Researcher: The target is an alpha/beta hydrolase from Actinomycetes, possibly a single domain of it, and we start from a 64-residue minibinder.

Target: MPEPHVEPPPDSPNVSTLVHGTWGWKGDWWRPSGGFHRYILKDYRTNLYAGGARFSWSGAYSPRHRARAGQDFCDWAGEVAPRGLQTVLAHSYGAEVVGRAIIAGTRVSELALLSAPGTAFVNAAATMVGRTVDVRLPFDPVLSLARVPQRLDLSIPHRLVLTSWRLDHSATHDEQVWMNEAIGIRAGL

Starting binder: SDLTEDDIDAIMKILVEFSPEQPQRFFEEQVGEPTPEAFRKALADYKAEHGLDGLLALLRRYKQ

Modelled complex:
Amino acid sequence: MPEPHVEPPPDSPNVSTLVHGTWGWKGDWWRPSGGFHRYILKDYRTNLYAGGARFSWSGAYSPRHRARAGQDFCDWAGEVAPRGLQTVLAHSYGAEVVGRAIIAGTRVSELALLSAPGTAFVNAAATMVGRTVDVRLPFDPVLSLARVPQRLDLSIPHRLVLTSWRLDHSATHDEQVWMNEAIGIRAGL
Amino acid sequence: SDLTEDDIDAIMKILVEFSPEQPQRFFEEQVGEPTPEAFRKALADYKAEHGLDGLLALLRRYKQ
């Protein structure tokens, strides 16, 4: 008999997704037509959600909007990923939205934080998933403005600081930056 | 702090749209050191002198 392959269990999470941050719905990076979405889909996660019911939120700088968005994400994940989510890549305060959903029971196997604020919600969520990747600028003016930590409280084995001196908050979802710095490989995606 | 949540929201709408060169020019011309303290101080001082509308107009000049 041939030696059996190791295959994922039939009930394993089979959907991955991108989540935009503060005022981020205006950009295309997280949409199926966007460069970063196409890059992640092609090279790292063939199960990246590209359906018409993709999750979005107001992006407003407001704890109330983020709390509502967290519940909406939980509901959305229940509909499109009933077996849970494999990988969620969340930018900026989108990471807090996802963190709130994880705390509320949304199953996420891997959380990739992109320019994420080190809020209590993000720190707690990082302890609740199987794996966390933390990709960030050396210095992020947007996080400085928000007066949030630019690191997690936990020691994160896959903490990746961009080596090029970039001050643009969106650099962590720039596919050219990922290719140039081998972010996907270094993150073990 | 000198910046309210509404101020921060308005400033963030502009900053999240910056391309790579725009923050570099802003820091060189208005802030100096790229530290959280220097950045927040520069924004707060500019708002104190020119108002929020003046600060937003400054930031929009760097978007071009």

What is the site like?

Modeller: The target offers aromatic Trp23, Tyr61 and Phe139, hydrophobic Pro141, Val142, Leu145 and Leu167, and charged Lys26, Arg147, Arg166 and Asp168. All structures and binding changes here come from computation, with nothing measured.

Researcher: The first round edits a binder loop with P34I. What happens?

Modeller: It scores above the start and becomes the incumbent, the design each new edit builds on. Proline lies against the target's Phe139 and Trp165; isoleucine keeps Phe139 and trades Trp165 for Leu167. Replacing the rigid proline may let the loop settle better.

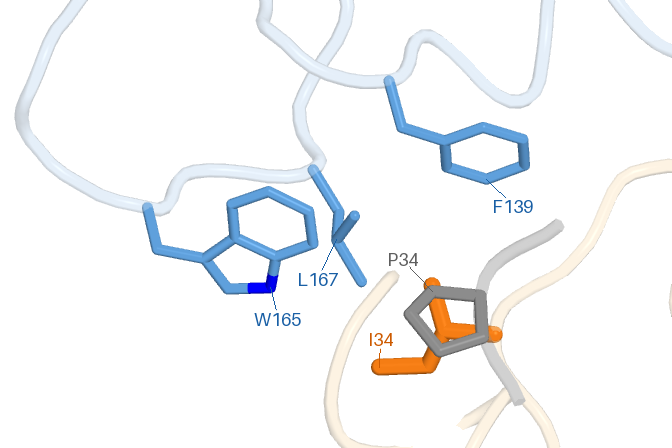
P34I near the target's Phe139, Trp165 and Leu167, with the old side chain gray, the new one orange and target residues blue. Throughout, dashed lines are the polar contacts of just the one model drawn; a bond that most other predictions lack is treated as absent in the text.

Researcher: And M12F, in helix 1?

Modeller: That is far inferior by the score. Both side chains touch the target's Thr22, Tyr61, Val142, Leu145 and Ala146, so the contacts don't explain it. Flexible methionine may fit where a rigid ring cannot.

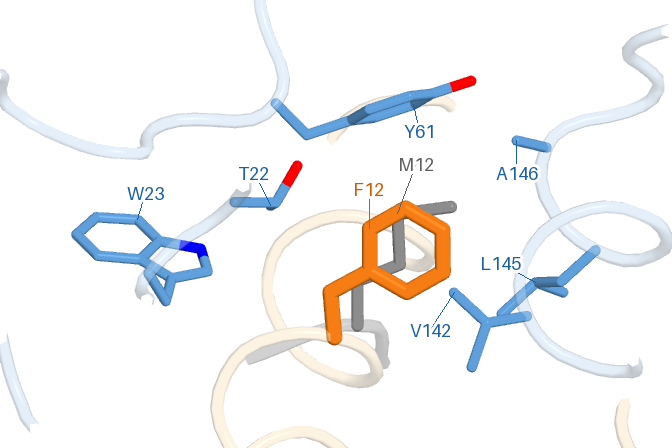
M12F among the target's Thr22, Tyr61, Val142 and Leu145.

Researcher: What about L43S, in helix 3?

Modeller: It falls far below the incumbent's score. Leucine only grazes the target's Leu145, and serine makes no lasting contact. So large a loss suggests that leucine supports the binder's own fold.

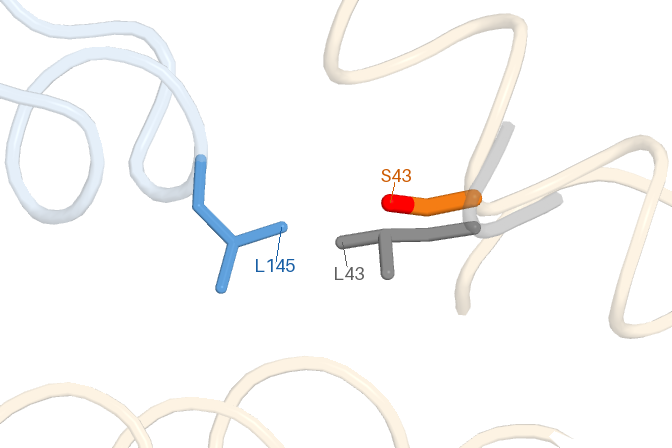
L43S beside the target's Leu145.

Researcher: How do D9V and Q24A fare together?

Modeller: The pair scores below the incumbent. The binder's Asp9 hydrogen-bonds to the target's Trp23 and Tyr61 backbone; valine touches both residues but loses those bonds. In helix 2, alanine retains glutamine's contact with the target's Leu167. The missing bonds are a plausible cause, though neither edit is isolated.

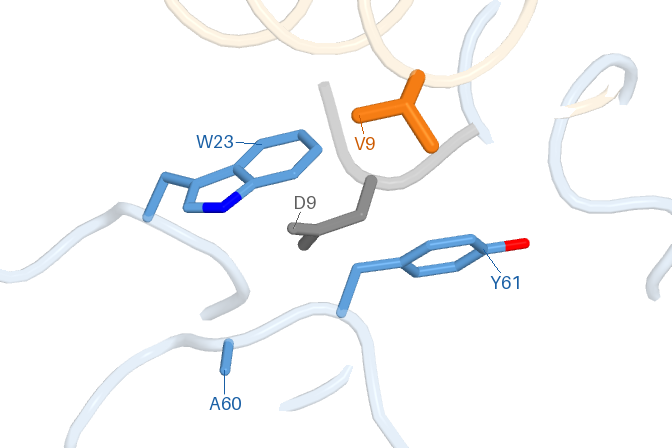
D9V with the target's Trp23, Ala60 and Tyr61.

Researcher: Next come K13E and P23F.

Modeller: By the score they are far superior, and both carry forward. Beside the target's Lys26, a like-charged lysine gives way to a glutamate that forms a salt bridge, while the binder's Glu17 loses its own. In helix 2, proline touches the target's Leu167 and Asp168, whereas phenylalanine covers hydrophobic Pro141, Val142 and Leu167. Either edit, or both, could account for the gain.

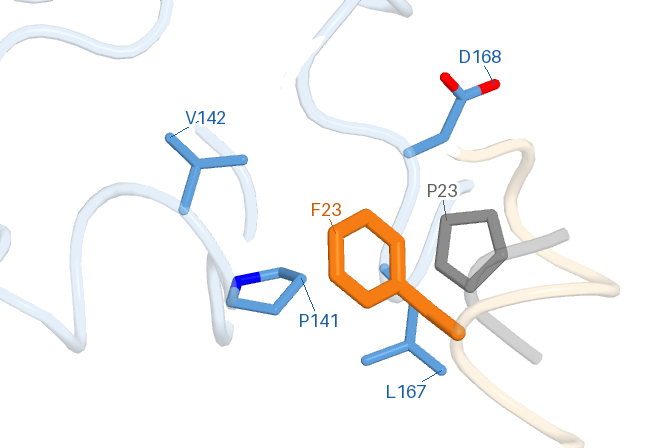
P23F with the target's Pro141, Val142, Leu167 and Asp168.

Researcher: What does L15Y do in helix 1?

Modeller: It scores far below the new incumbent. Tyrosine, like leucine, rests against the target's Leu145, but the binder's Phe23 loses the target's Val142. The larger, more polar side chain may disturb nearby packing.

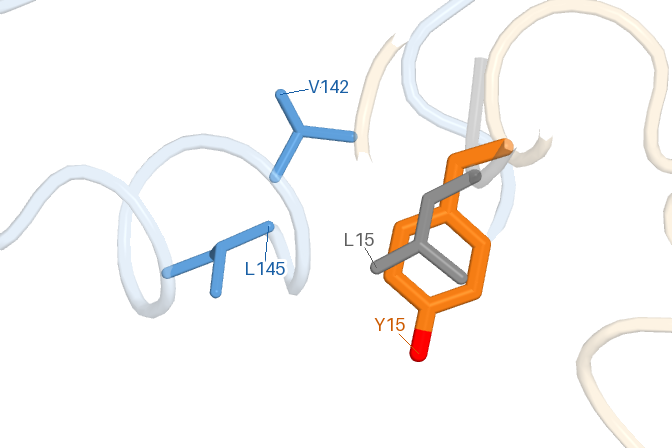
L15Y near the target's Val142 and Leu145.

Researcher: And D2E, at the binder's N-terminal end?

Modeller: The score is about level, so Asp2 stays. Either acid just brushes the target's Arg147, and the charge is conserved.

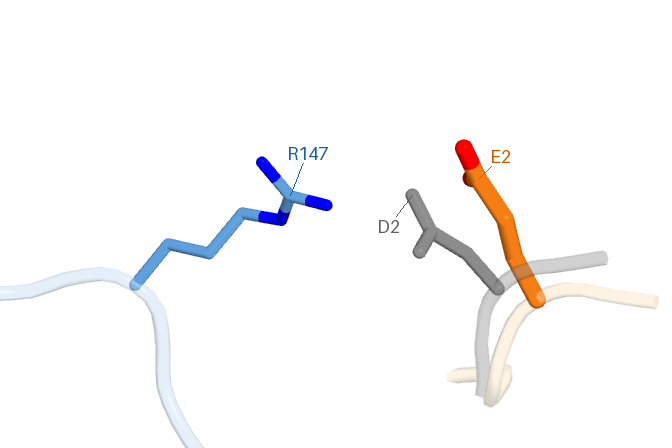
D2E beside the target's Arg147.

Researcher: What comes of E5M with L43E?

Modeller: That design is far inferior by the score. In the incumbent, Glu5 meets the target's Tyr61 and Pro63, and Leu43 skims its Leu145. The edited binder has no reliably predicted placement, so its contacts are unknown. A charge at position 43 might upset the fold, but the two edits cannot be separated.

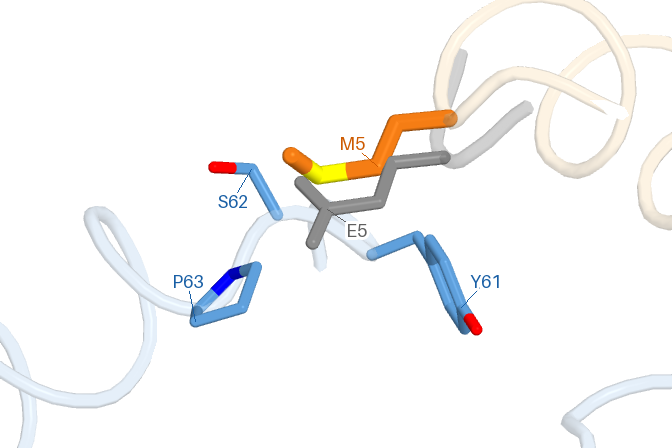
E5M near the target's Tyr61, Ser62 and Pro63.

Researcher: How about D9E?

Modeller: It scores far below the incumbent. Glutamate still touches the target's Trp23 and Tyr61, but aspartate's hydrogen bonds vanish. With the charge unchanged, the shorter reach seems to be what matters.

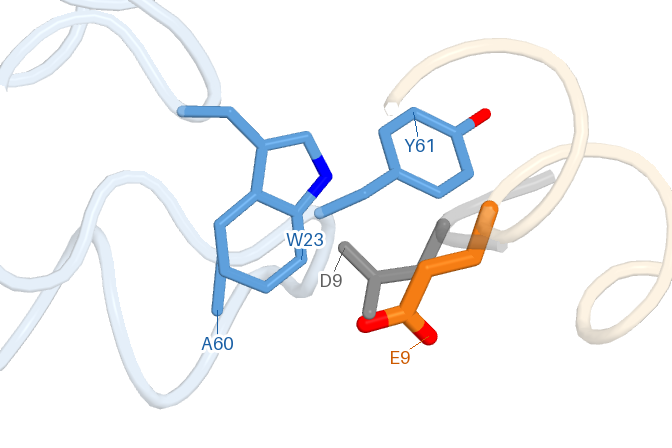
D9E with the target's Trp23, Ala60 and Tyr61.

Researcher: This round restores proline with I34P.

Modeller: The result is far inferior by the score. Both residues contact the target's Phe139, but the binder's Phe23 and Phe39 lose the target's Val142 and Leu145, respectively. Proline's constrained backbone may shift the neighbouring helices.

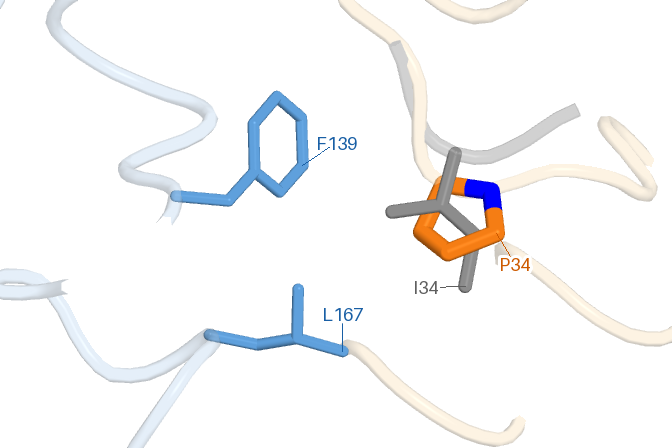
I34P near the target's Phe139 and Leu167.

Researcher: And D9L together with E13D?

Modeller: They score far below the incumbent, and the binder's position becomes too uncertain to read contacts. Leucine cannot make aspartate's side-chain hydrogen bonds to the target's Trp23 and Tyr61, and a shorter acid at position 13 might miss the target's Lys26. Either could contribute.

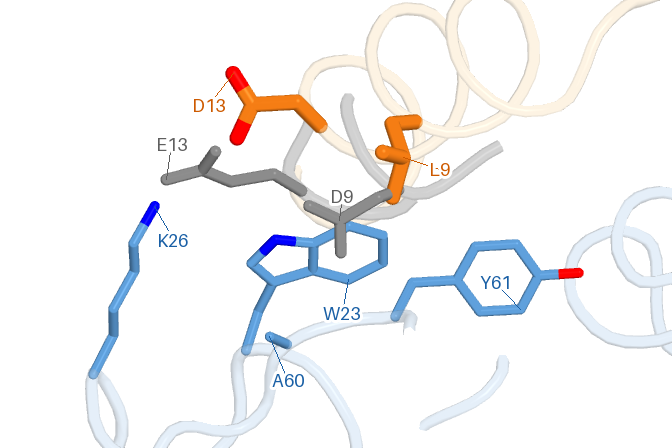
D9L and E13D with the target's Trp23, Lys26 and Tyr61.

Researcher: What happens with P20N, in helix 2?

Modeller: It scores above the incumbent and replaces it. Proline merely touches the target's Asp168. Asparagine keeps that contact, adds Arg166 and hydrogen-bonds to the Leu167 backbone. Its amide probably helps by pairing with exposed backbone in this target loop.

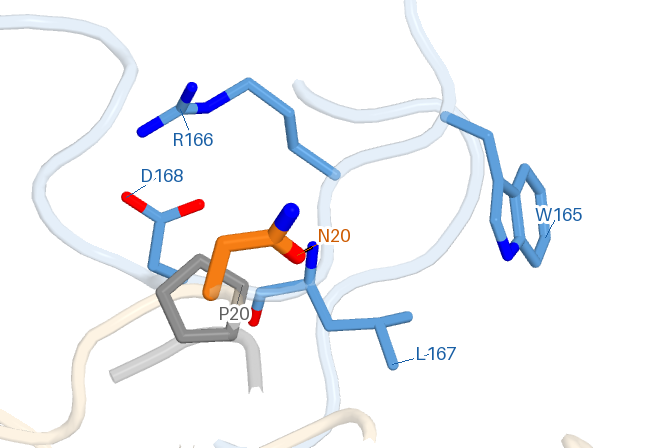
P20N with the target's Arg166, Leu167 and Asp168.

Researcher: How does I34T compare?

Modeller: The two score much alike, and Ile34 remains. Threonine keeps the target's Phe139 and swaps Leu167 for Trp165. Both side chains branch close to the backbone, so that shape, or simply avoiding proline, may matter more than hydrophobicity.

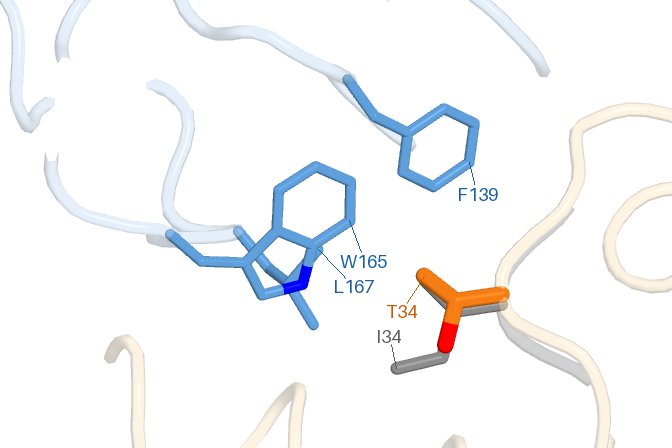
I34T near the target's Phe139, Trp165 and Leu167.

Researcher: And L3E, in the binder's opening loop?

Modeller: The score hardly moves, and the edit is not kept. Leucine has only a glancing contact with the target's Leu145. Glutamate forms a salt bridge with the target's Arg147, but the binder's Asp2 loses its bridge there, so the effects may cancel.

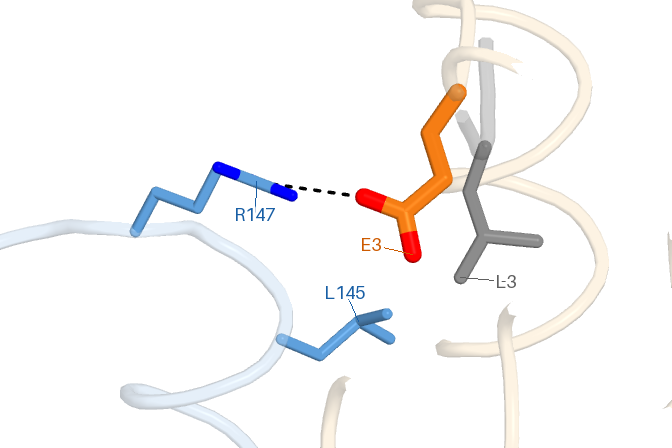
L3E near the target's Leu145 and Arg147.

Researcher: What about M12L with N20K?

Modeller: By the score, that pair is inferior. Leucine keeps methionine's target contacts except Ala146. Lysine gives up asparagine's hydrogen bond to the target's Leu167 backbone and brings positive charge near its Arg166. Both look unfavourable, but their shares are unknown.

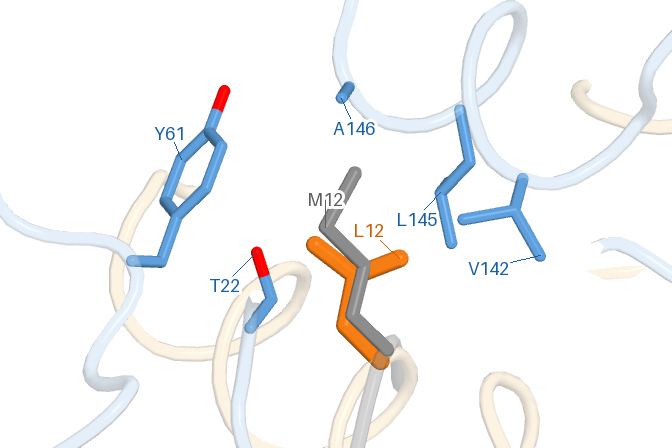
M12L among the target's Tyr61, Val142, Leu145 and Ala146.

Researcher: And S19T with N20Q?

Modeller: They score roughly even with the incumbent, which stands. In the loop before helix 2, threonine, like serine, scarcely meets the target's Asp168. Glutamine loses asparagine's contact with that residue but hydrogen-bonds to the target's backbone at Trp165 as well as Leu167, suggesting either amide serves.

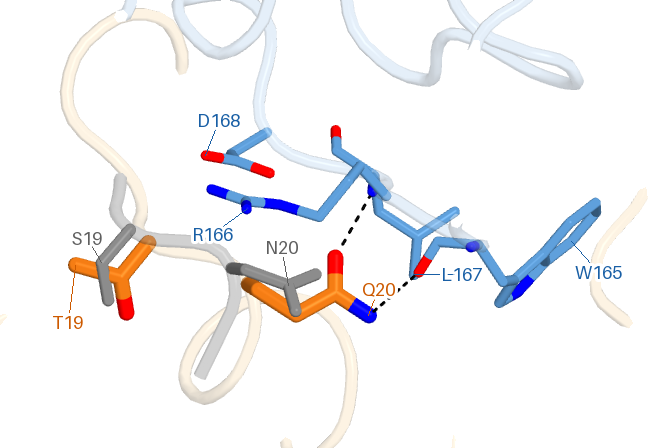
N20Q and S19T with the target's Trp165, Arg166, Leu167 and Asp168.

Researcher: Which design is best overall?

Modeller: The one carrying K13E, P20N, P23F and P34I. It scores far above the start, and its interface is predicted with confidence.

Final binder: SDLTEDDIDAIMEILVEFSNEQFQRFFEEQVGEITPEAFRKALADYKAEHGLDGLLALLRRYKQ

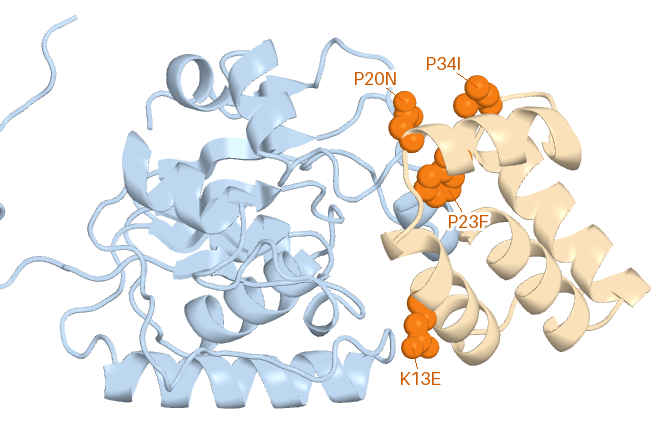
The final complex, with the target pale blue, the binder pale orange and side chains that differ from the start as orange spheres.

Researcher: So what does this target want from a binder?

Modeller: In helix 1, the predictions favour a short hydrogen-bonding Asp9 against the target's Trp23 and Tyr61, and a flexible Met12 amid its Tyr61, Val142 and Leu145. They favour Glu13 facing the target's Lys26 and Phe23 over its Pro141 and Leu167, though that evidence comes only as a pair. Binder position 20 does best with an amide reaching the target's Leu167 backbone, and position 34 with isoleucine or threonine beside the target's Phe139. The acid edits at binder positions 2 and 3 add little.

On the binder, the predictions argue against replacing Asp9, even with glutamate, against Phe12 or Tyr15, and against proline at 20 or 34. Leu43 is best kept despite its slight contact, and lysine facing the target's Lys26 or Arg166 looks risky, though it is only tested alongside other edits.